Engineer: The target is an ArsR family transcriptional regulator from Bacteroidota.

Target sequence: MNTSLSIKQVEKISKALGDPYRLKIMKIVSNSESCVQCCDVSAEFNLAQSTMSHHIKQLIDADLLIADKEGRNLKFVVNKEVCTAYADYINSLVL

Starting nanobody: EVQLVESGGGVVQPGGSLRLSCVASRITYRLKAMAWYRQTPGNQRDWLATISTGGNEYYADSVKGRFTVSRDNAKNTVYLQMNSLRPEDTALYYCRDLARDYWGQGTLVTVSS

Folding the sequences together gives this model.
């Protein structure tokens, strides 16, 4: 095991992932070979942009997504190290 | 084109300390979520620590309690404070920009008596 999260970090990540829309957002961003823009995600869910921005903010606040702003464009990538650390924590419960 | 520049590596005795620094080659590029890795010859790069844009810190088990990642946004610099160094910490240390996947050239840390 090459990572560890505090219980507080685990709780925050778990709460952020505890929503079907946020799980789908993570999947969409993880499947992209490049950055994913907010409007690309919004089109898939037929959600108001304010609702989508709220979901994305919760993922960023939990450090699951990294936002990169290029001028007016806001793009996202998955924080792979944090996601791997969380997966390692979950696996440790059954290993 | 942006490159990251690590500094602060050197030779230190076991039990010693070093502080590594990481800056961008272009002064106008603002560092965001950043991570530290190390590599020994013939091995893959090992993740050590991550600091988010908001300053949250994440550590690999192998360095937790001994290494501290930090940032100084006024200086646009990210640091790795390395305490209680051991010979197995001898490696080439890299910083990485996680948003754009930029890497530095690495700075060598040698821990030996």
């Amino acid at each position: 095991m090459n990572t560890s999260l505090s219980i507080k970090q685990v709780e925050k990540i778990s709460k952020a992932l505890g929503d079907p829309y946020r799980l789908k957002i993570m999947k969409i961003v993880s499947n992209s070979e490049s950055c994913v823009q907010c409007c690309d995600v919004s089109a898939e869910f037929n959600l108001a942009q304010s609702t989508m921005s709220h979901h994305i903010k919760q993922l960023i606040d939990a450090d699951l997504l990294i936002a990169d702003k290029e001028g007016r464009n806001l793009k996202f990538v998955v924080n792979k190290e944090v996601c791997t650390a969380y997966a390692d924590y979950i696996n440790s419960l059954v290993l | 084109e942006v490159q990251l520049v690590e500094s602060g590596g050197g030779v230190v005795q076991p039990g010693g300390s070093l502080r590594l620094s990481c800056v961008a080659s272009r002064i106008t590029y603002r560092l965001k979520a950043m991570a530290w890795y190390r590599q020994t010859p013939g091995n893959q790069r090992d993740w050590l620590a991550t600091i988010s844009t908001g300053g949250n810190e994440y550590y690999a088990d192998s360095v937790k309690g001994r290494f501290t990642v930090s940032r100084d946004n006024a200086k646009n610099t990210v640091y790795l404070q390395m305490n209680s160094l051991r010979p197995e910490d001898t490696a080439l240390y890299y910083c990485r920009d996680l948003a754009r996947d930029y890497w530095g050239q690495g700075t060598l840390v040698t821990v030996s008596s």

Analyst: All structures, and all verdicts on whether binding rises, falls or holds, are computed rather than measured.

Engineer: Numbering each chain sequentially, what does the binder mutation p.Tyr58Trp do in CDR2?

Analyst: Tyr58 rests against the target's Leu5, Gln9, Asp63 and Val82, and hydrogen-bonds to Asp63. With tryptophan, predicted binding is much weaker. No reliable pose emerges, but the larger ring may not fit a site where tyrosine meets both hydrophobic and polar partners.

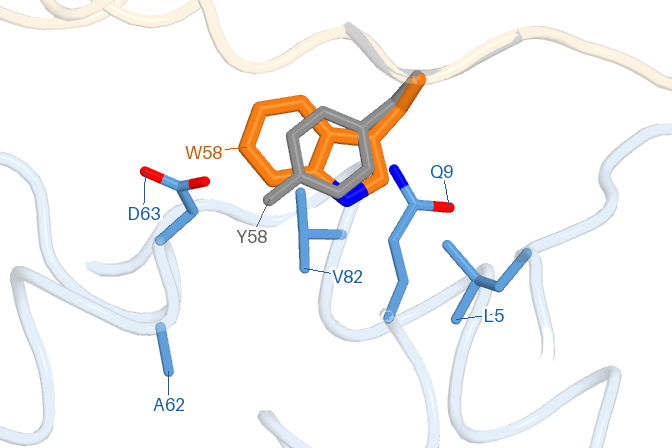
Binder p.Tyr58Trp overlaid on the earlier pose, with the old side chain gray, the new one orange, and target Leu5, Gln9, Asp63 and Val82 blue. The close-ups each come from a single predicted structure, whose polar contacts are dashed; the text counts only contacts that most of the models share.

Engineer: What about p.Tyr58Leu together with p.Leu98Val in CDR3?

Analyst: Tyr58 has those same partners, and Leu98 lies against target Ile66. This candidate scores far below the starting design and cannot be placed with confidence. Losing the tyrosine's ring and hydroxyl is a plausible cause, though the two mutations cannot be separated.

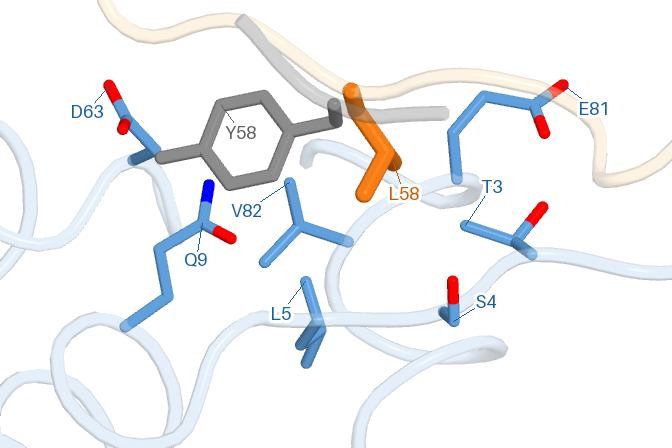
Binder p.Tyr58Leu near target Leu5, Gln9, Asp63 and Val82.

Engineer: And p.Thr50Asp in CDR2 with p.Leu98Phe?

Analyst: Thr50 only grazes target Glu81, while Leu98 meets target Ile66. The pair is computed to be highly unfavorable, with no dependable pose. Aspartate might repel Glu81, or phenylalanine might crowd that surface.

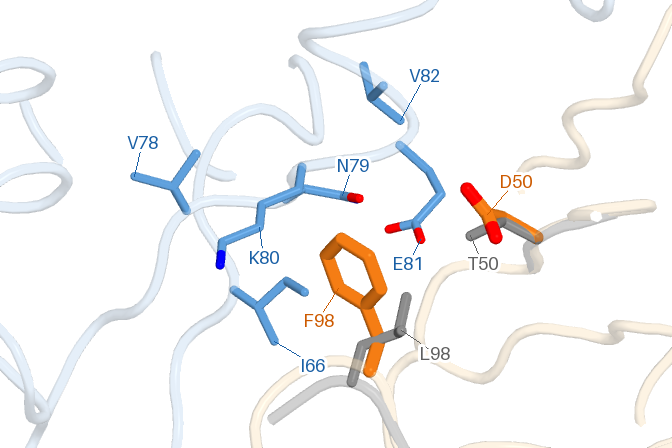
Binder p.Thr50Asp and p.Leu98Phe overlaid on the earlier pose, near target Ile66, Asn79 and Glu81.

Engineer: How does p.Leu98Gln fare alone?

Analyst: It replaces the leucine lying against target Ile66. Predicted binding is much stronger, and this becomes the working design. Gln98 hydrogen-bonds to the target's Asn79 and Glu81, which suggests that this position gains more from polar partners than from hydrophobic contact.

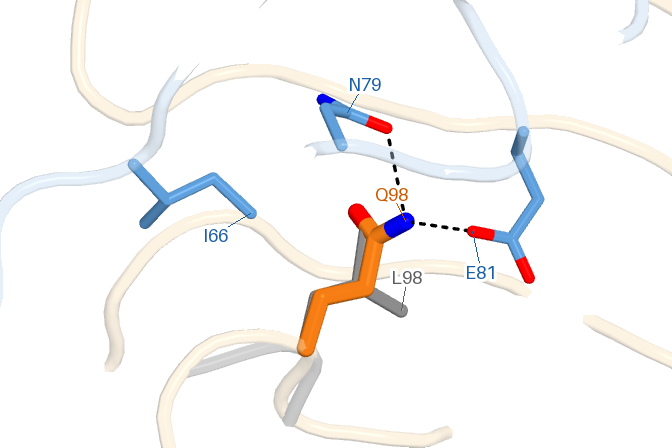
Binder p.Leu98Gln with target Ile66, Asn79 and Glu81.

Engineer: On that background, what do p.Tyr58Phe and p.Tyr59Asn do in CDR2?

Analyst: Tyr58 still sits in its site, bonded to target Asp63, and Tyr59 just brushes target Thr3 and Ser4. The candidate underperforms badly in silico, and its placement is uncertain. Phenylalanine lacks the hydroxyl for Asp63, but the asparagine could also be responsible.

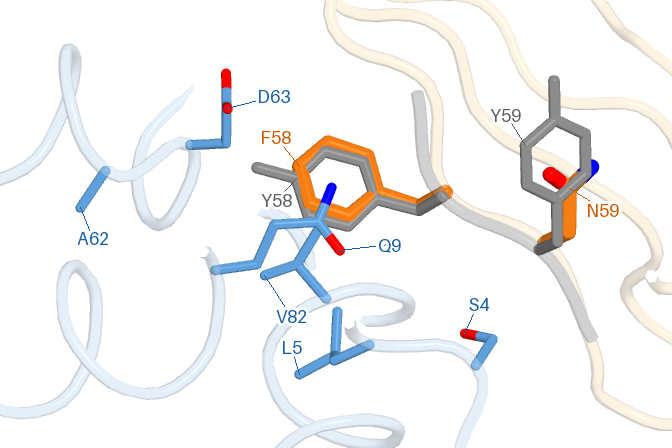
Binder p.Tyr58Phe and p.Tyr59Asn near target Ser4, Leu5, Gln9 and Asp63.

Engineer: What happens with p.Gly54Ser in CDR2 plus p.Gln98Ser?

Analyst: Gly54 has no consistent partner, and Gln98 bonds to target Asn79 and Glu81. This candidate scores above the working design, so both serines are carried forward. Ser98 keeps the Glu81 hydrogen bond, and Ser54 lightly touches target Asp63. The binder's Ala35 and Tyr37 now nestle against Glu81, and its Tyr59 gains a backbone hydrogen bond to target Ser4. A smaller residue at 98 may let the surfaces settle closer, but neither mutation can be credited alone.

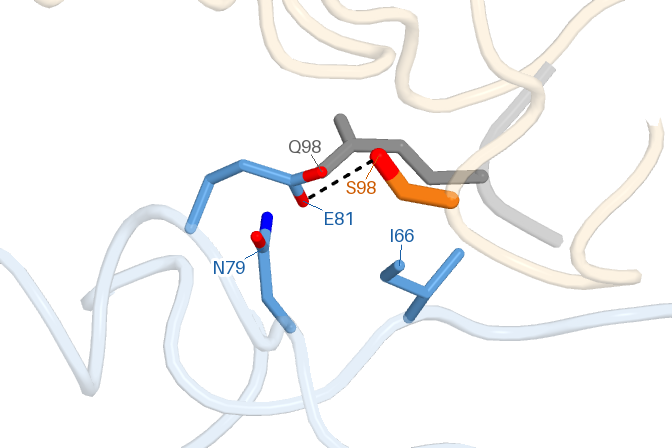
Binder p.Gln98Ser with target Ile66, Asn79 and Glu81.

Engineer: How about p.Tyr59Glu with p.Ala99Ile in CDR3?

Analyst: Tyr59 bonds through its backbone to target Ser4, and Ala99 touches target Asp68. Predicted binding is far weaker. Ile99 reaches target Ile66 and Val77 as well as Asp68, but Glu59 scarcely meets Ser4. Binder Tyr37 and Arg100 also lose their packing against target Glu81 and Glu70, respectively. Those losses may outweigh the added hydrophobic contact.

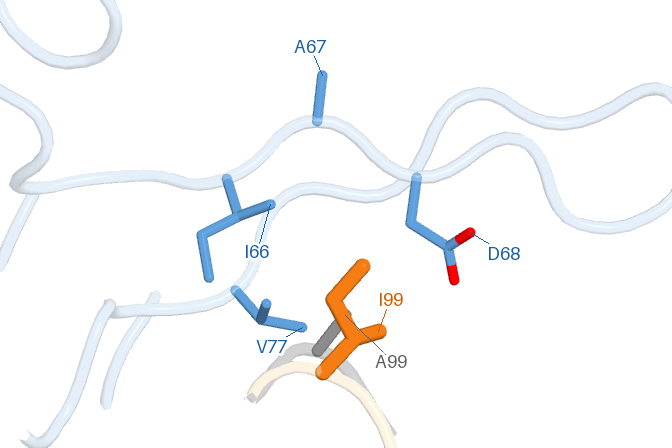
Binder p.Ala99Ile with target Ile66, Asp68 and Val77.

Engineer: What does p.Ser98Phe do?

Analyst: Ser98 hydrogen-bonds to target Glu81. The mutation is computed to be strongly unfavorable and leaves no trustworthy pose. A bulky ring unable to make that bond probably suits this spot poorly, consistent with glutamine's advantage over leucine.

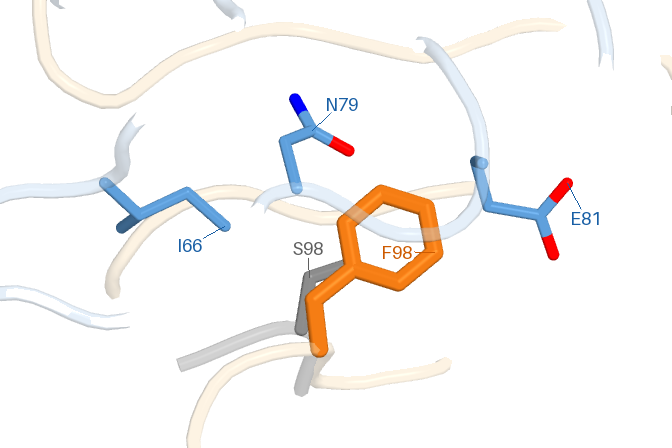
Binder p.Ser98Phe near target Ile66, Asn79 and Glu81.

Engineer: And p.Tyr58Met?

Analyst: The tyrosine spans the target's nonpolar Leu5 and Val82 and polar Gln9 and Asp63. Methionine scores far below it. Met58 contacts target Leu5, Glu81, Val82 and Ala85 but leaves Gln9 and Asp63, and binder Tyr37 and Lys64 lose some packing. Hydrophobic contact alone seems insufficient here.

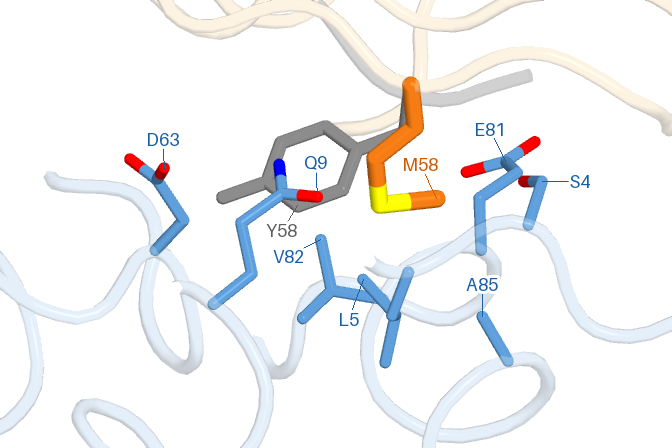
Binder p.Tyr58Met with target Leu5, Gln9, Asp63, Glu81, Val82 and Ala85.

Engineer: What about p.Thr53Ser in CDR2?

Analyst: Thr53 makes only glancing contact with target Ile66. Predicted binding is essentially unchanged, and the working design keeps threonine. Ser53 has no lasting partner, and binder Arg100 loses its packing against target Glu70. The threonine's methyl group apparently contributes little.

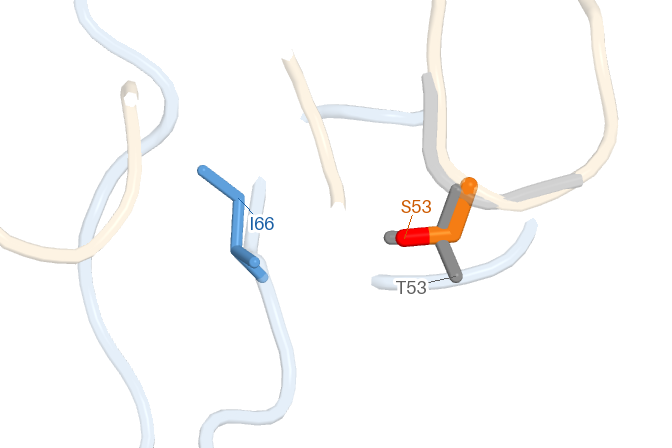
Binder p.Thr53Ser near target Ile66.

Engineer: How does p.Lys32Tyr in CDR1 combine with p.Tyr58Leu?

Analyst: Lys32 forms a salt bridge with target Asp68, and Tyr58 supplies its ring and its bond to target Asp63. The combination greatly underperforms in silico. Tyr32 lies against target Asp68 and Lys69, bonding to the latter's backbone. Leu58 touches target Ser4, Leu5 and Val82 but misses Gln9 and Asp63, and binder Lys64 lets go of Ser4. The losses around position 58 are a likely cause, although this pair cannot prove it.

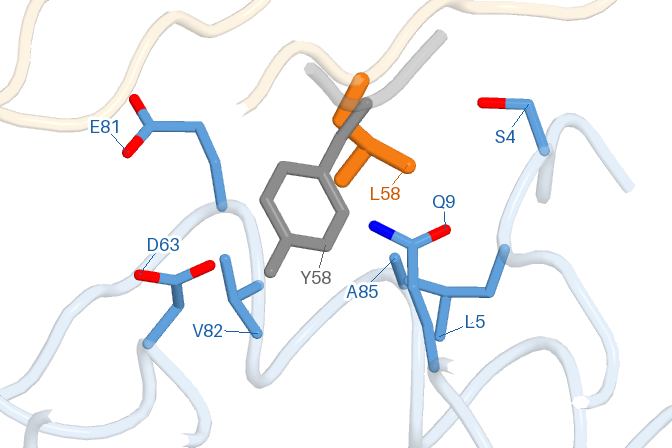
Binder p.Tyr58Leu with target Ser4, Leu5, Gln9, Asp63 and Val82.

Engineer: What comes of p.Tyr59Gln with p.Ala99Leu?

Analyst: Tyr59's backbone holds target Ser4, and Ala99 sits against target Asp68. Predicted binding is weaker. Gln59 only skims target Thr3 and Ser4, while Leu99 covers target Ile66, Asp68 and Val77. Binder Arg100 loses its salt bridge to target Glu70. Either mutation might shift the binder enough to disturb the backbone pairing.

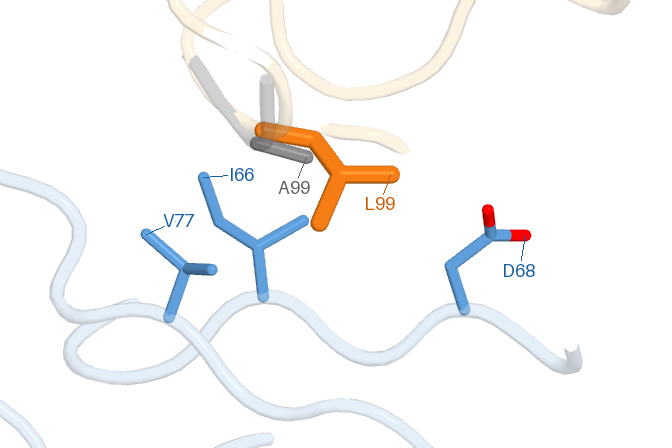
Binder p.Ala99Leu with target Ile66, Asp68 and Val77.

Engineer: And p.Lys32Leu by itself?

Analyst: Lys32 lies against target Asp68 and pairs with its charge. The candidate scores about level with the working design and is not adopted. Leu32 contacts target Ile66 and Asp68, and binder Ala99 also reaches Ile66, though Arg100 loses its bridge to target Glu70. New hydrophobic contact may offset the lost charge pairs, or those pairs may be worth little.

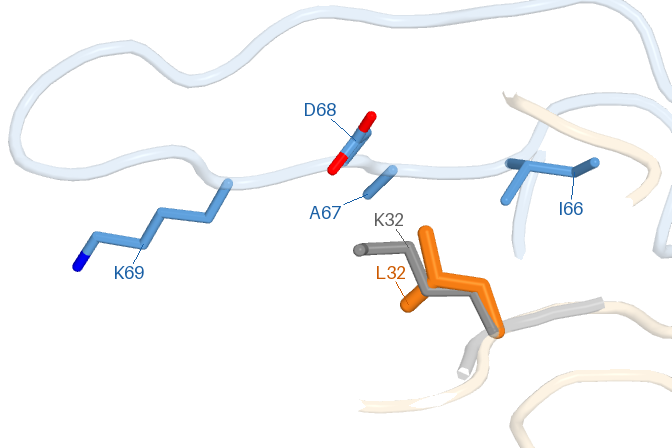
Binder p.Lys32Leu with target Ile66, Asp68 and Lys69.

Engineer: What about pairing p.Tyr58Leu with p.Ala99Leu?

Analyst: Tyr58 occupies the site around target Leu5 and Asp63, and Ala99 meets target Asp68. The pair is computed to be very unfavorable. There is no credible pose to explain why, though both mutations also appear in earlier candidates that underperform.

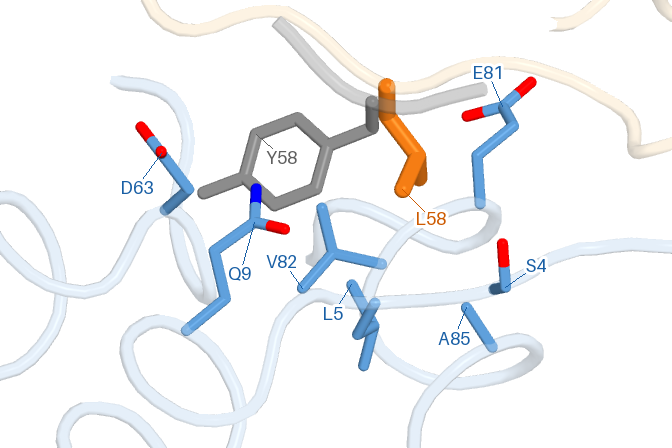
Binder p.Tyr58Leu near target Leu5, Gln9, Asp63 and Val82.

Engineer: How does p.Lys32Leu fare alongside p.Ala99Val?

Analyst: Both original residues touch target Asp68, the lysine through a salt bridge. This candidate scores far below the working design. Leu32 contacts only Asp68, while Val99 adds target Ile66 and Val77. Since p.Lys32Leu alone is neutral, the valine is implicated, at least in this pairing. Its branching may strain the loop, but the contacts do not explain so large a drop.

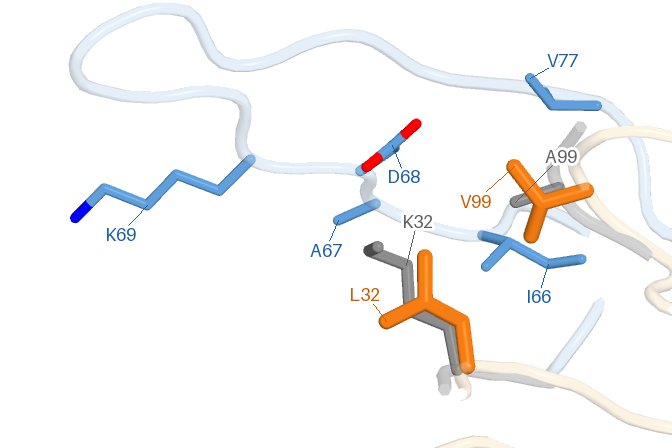
Binder p.Lys32Leu and p.Ala99Val with target Ile66, Asp68 and Val77.

Engineer: What does p.Tyr58Asp do?

Analyst: It replaces the ring lying against target Leu5, Gln9 and Val82 and the hydroxyl bonded to target Asp63. Predicted binding is far weaker, and the binding geometry is unresolved. Aspartate probably leaves the site underfilled while bringing a like charge toward Asp63.

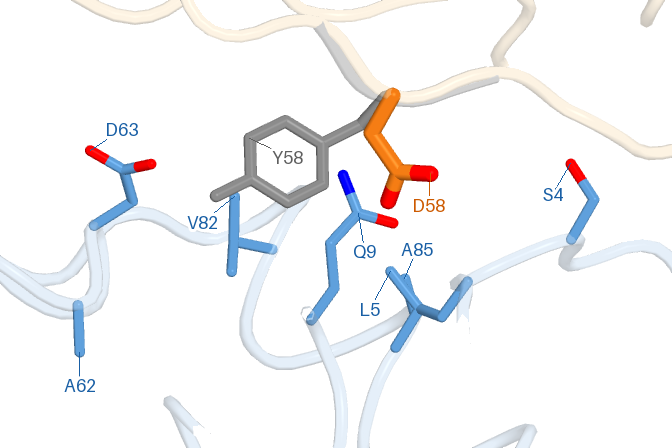
Binder p.Tyr58Asp overlaid on the earlier pose, near target Leu5, Gln9, Asp63 and Val82.

Engineer: And p.Ser52Ile in CDR2 with p.Tyr58Phe?

Analyst: Ser52 and Tyr58 both hydrogen-bond to target Asp63. The candidate underperforms by a wide margin in silico, with no convincing pose. Removing both hydroxyls may leave that carboxylate short of partners, though isoleucine's bulk could also matter.

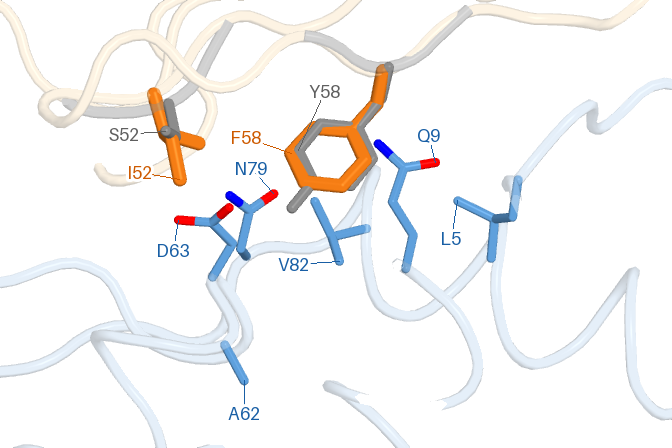
Binder p.Ser52Ile and p.Tyr58Phe overlaid on the earlier pose, near target Leu5, Gln9, Asp63 and Val82.

Engineer: Which design is best overall?

Analyst: It is the one carrying p.Gly54Ser and p.Leu98Ser relative to the start, the latter reached by way of glutamine. Its predicted binding is much stronger than the starting design's, and its interface is modelled with moderate confidence.

Final sequence: EVQLVESGGGVVQPGGSLRLSCVASRITYRLKAMAWYRQTPGNQRDWLATISTSGNEYYADSVKGRFTVSRDNAKNTVYLQMNSLRPEDTALYYCRDSARDYWGQGTLVTVSS

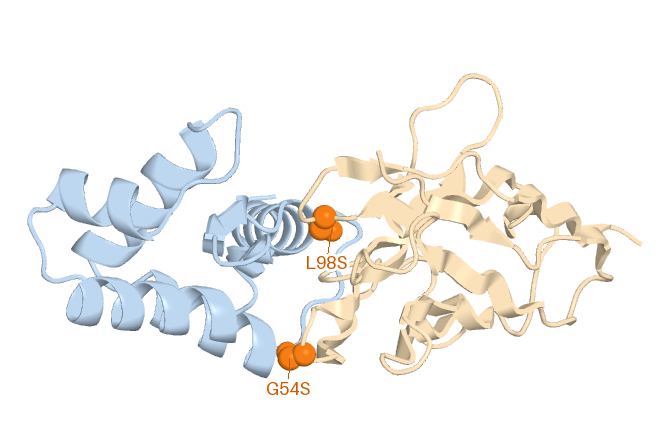
The final complex, with the target pale blue, the binder pale orange and the side chains that differ from the start as orange spheres.

Engineer: So what does this target want from a binder?

Analyst: The predictions favor tyrosine at binder position 58, with a ring for target Leu5 and Val82 and a hydroxyl for target Asp63, supported by binder Ser52 and Asn56. At position 98 they favor a neutral hydrogen-bond donor, serine or glutamine, facing target Glu81 alongside binder Tyr37 and Arg96. The best model also keeps binder Tyr59's backbone paired with target Ser4, and binder Arg100 against target Asp68 and Glu70. Binder position 32 tolerates leucine, and position 53 tolerates serine.

The predictions argue against replacing Tyr58 or putting a large hydrophobic residue at 98. They also lean toward keeping alanine at 99, although larger residues there appear only alongside other mutations. Wherever those larger residues can be placed they touch more of the target, yet predicted binding is weaker.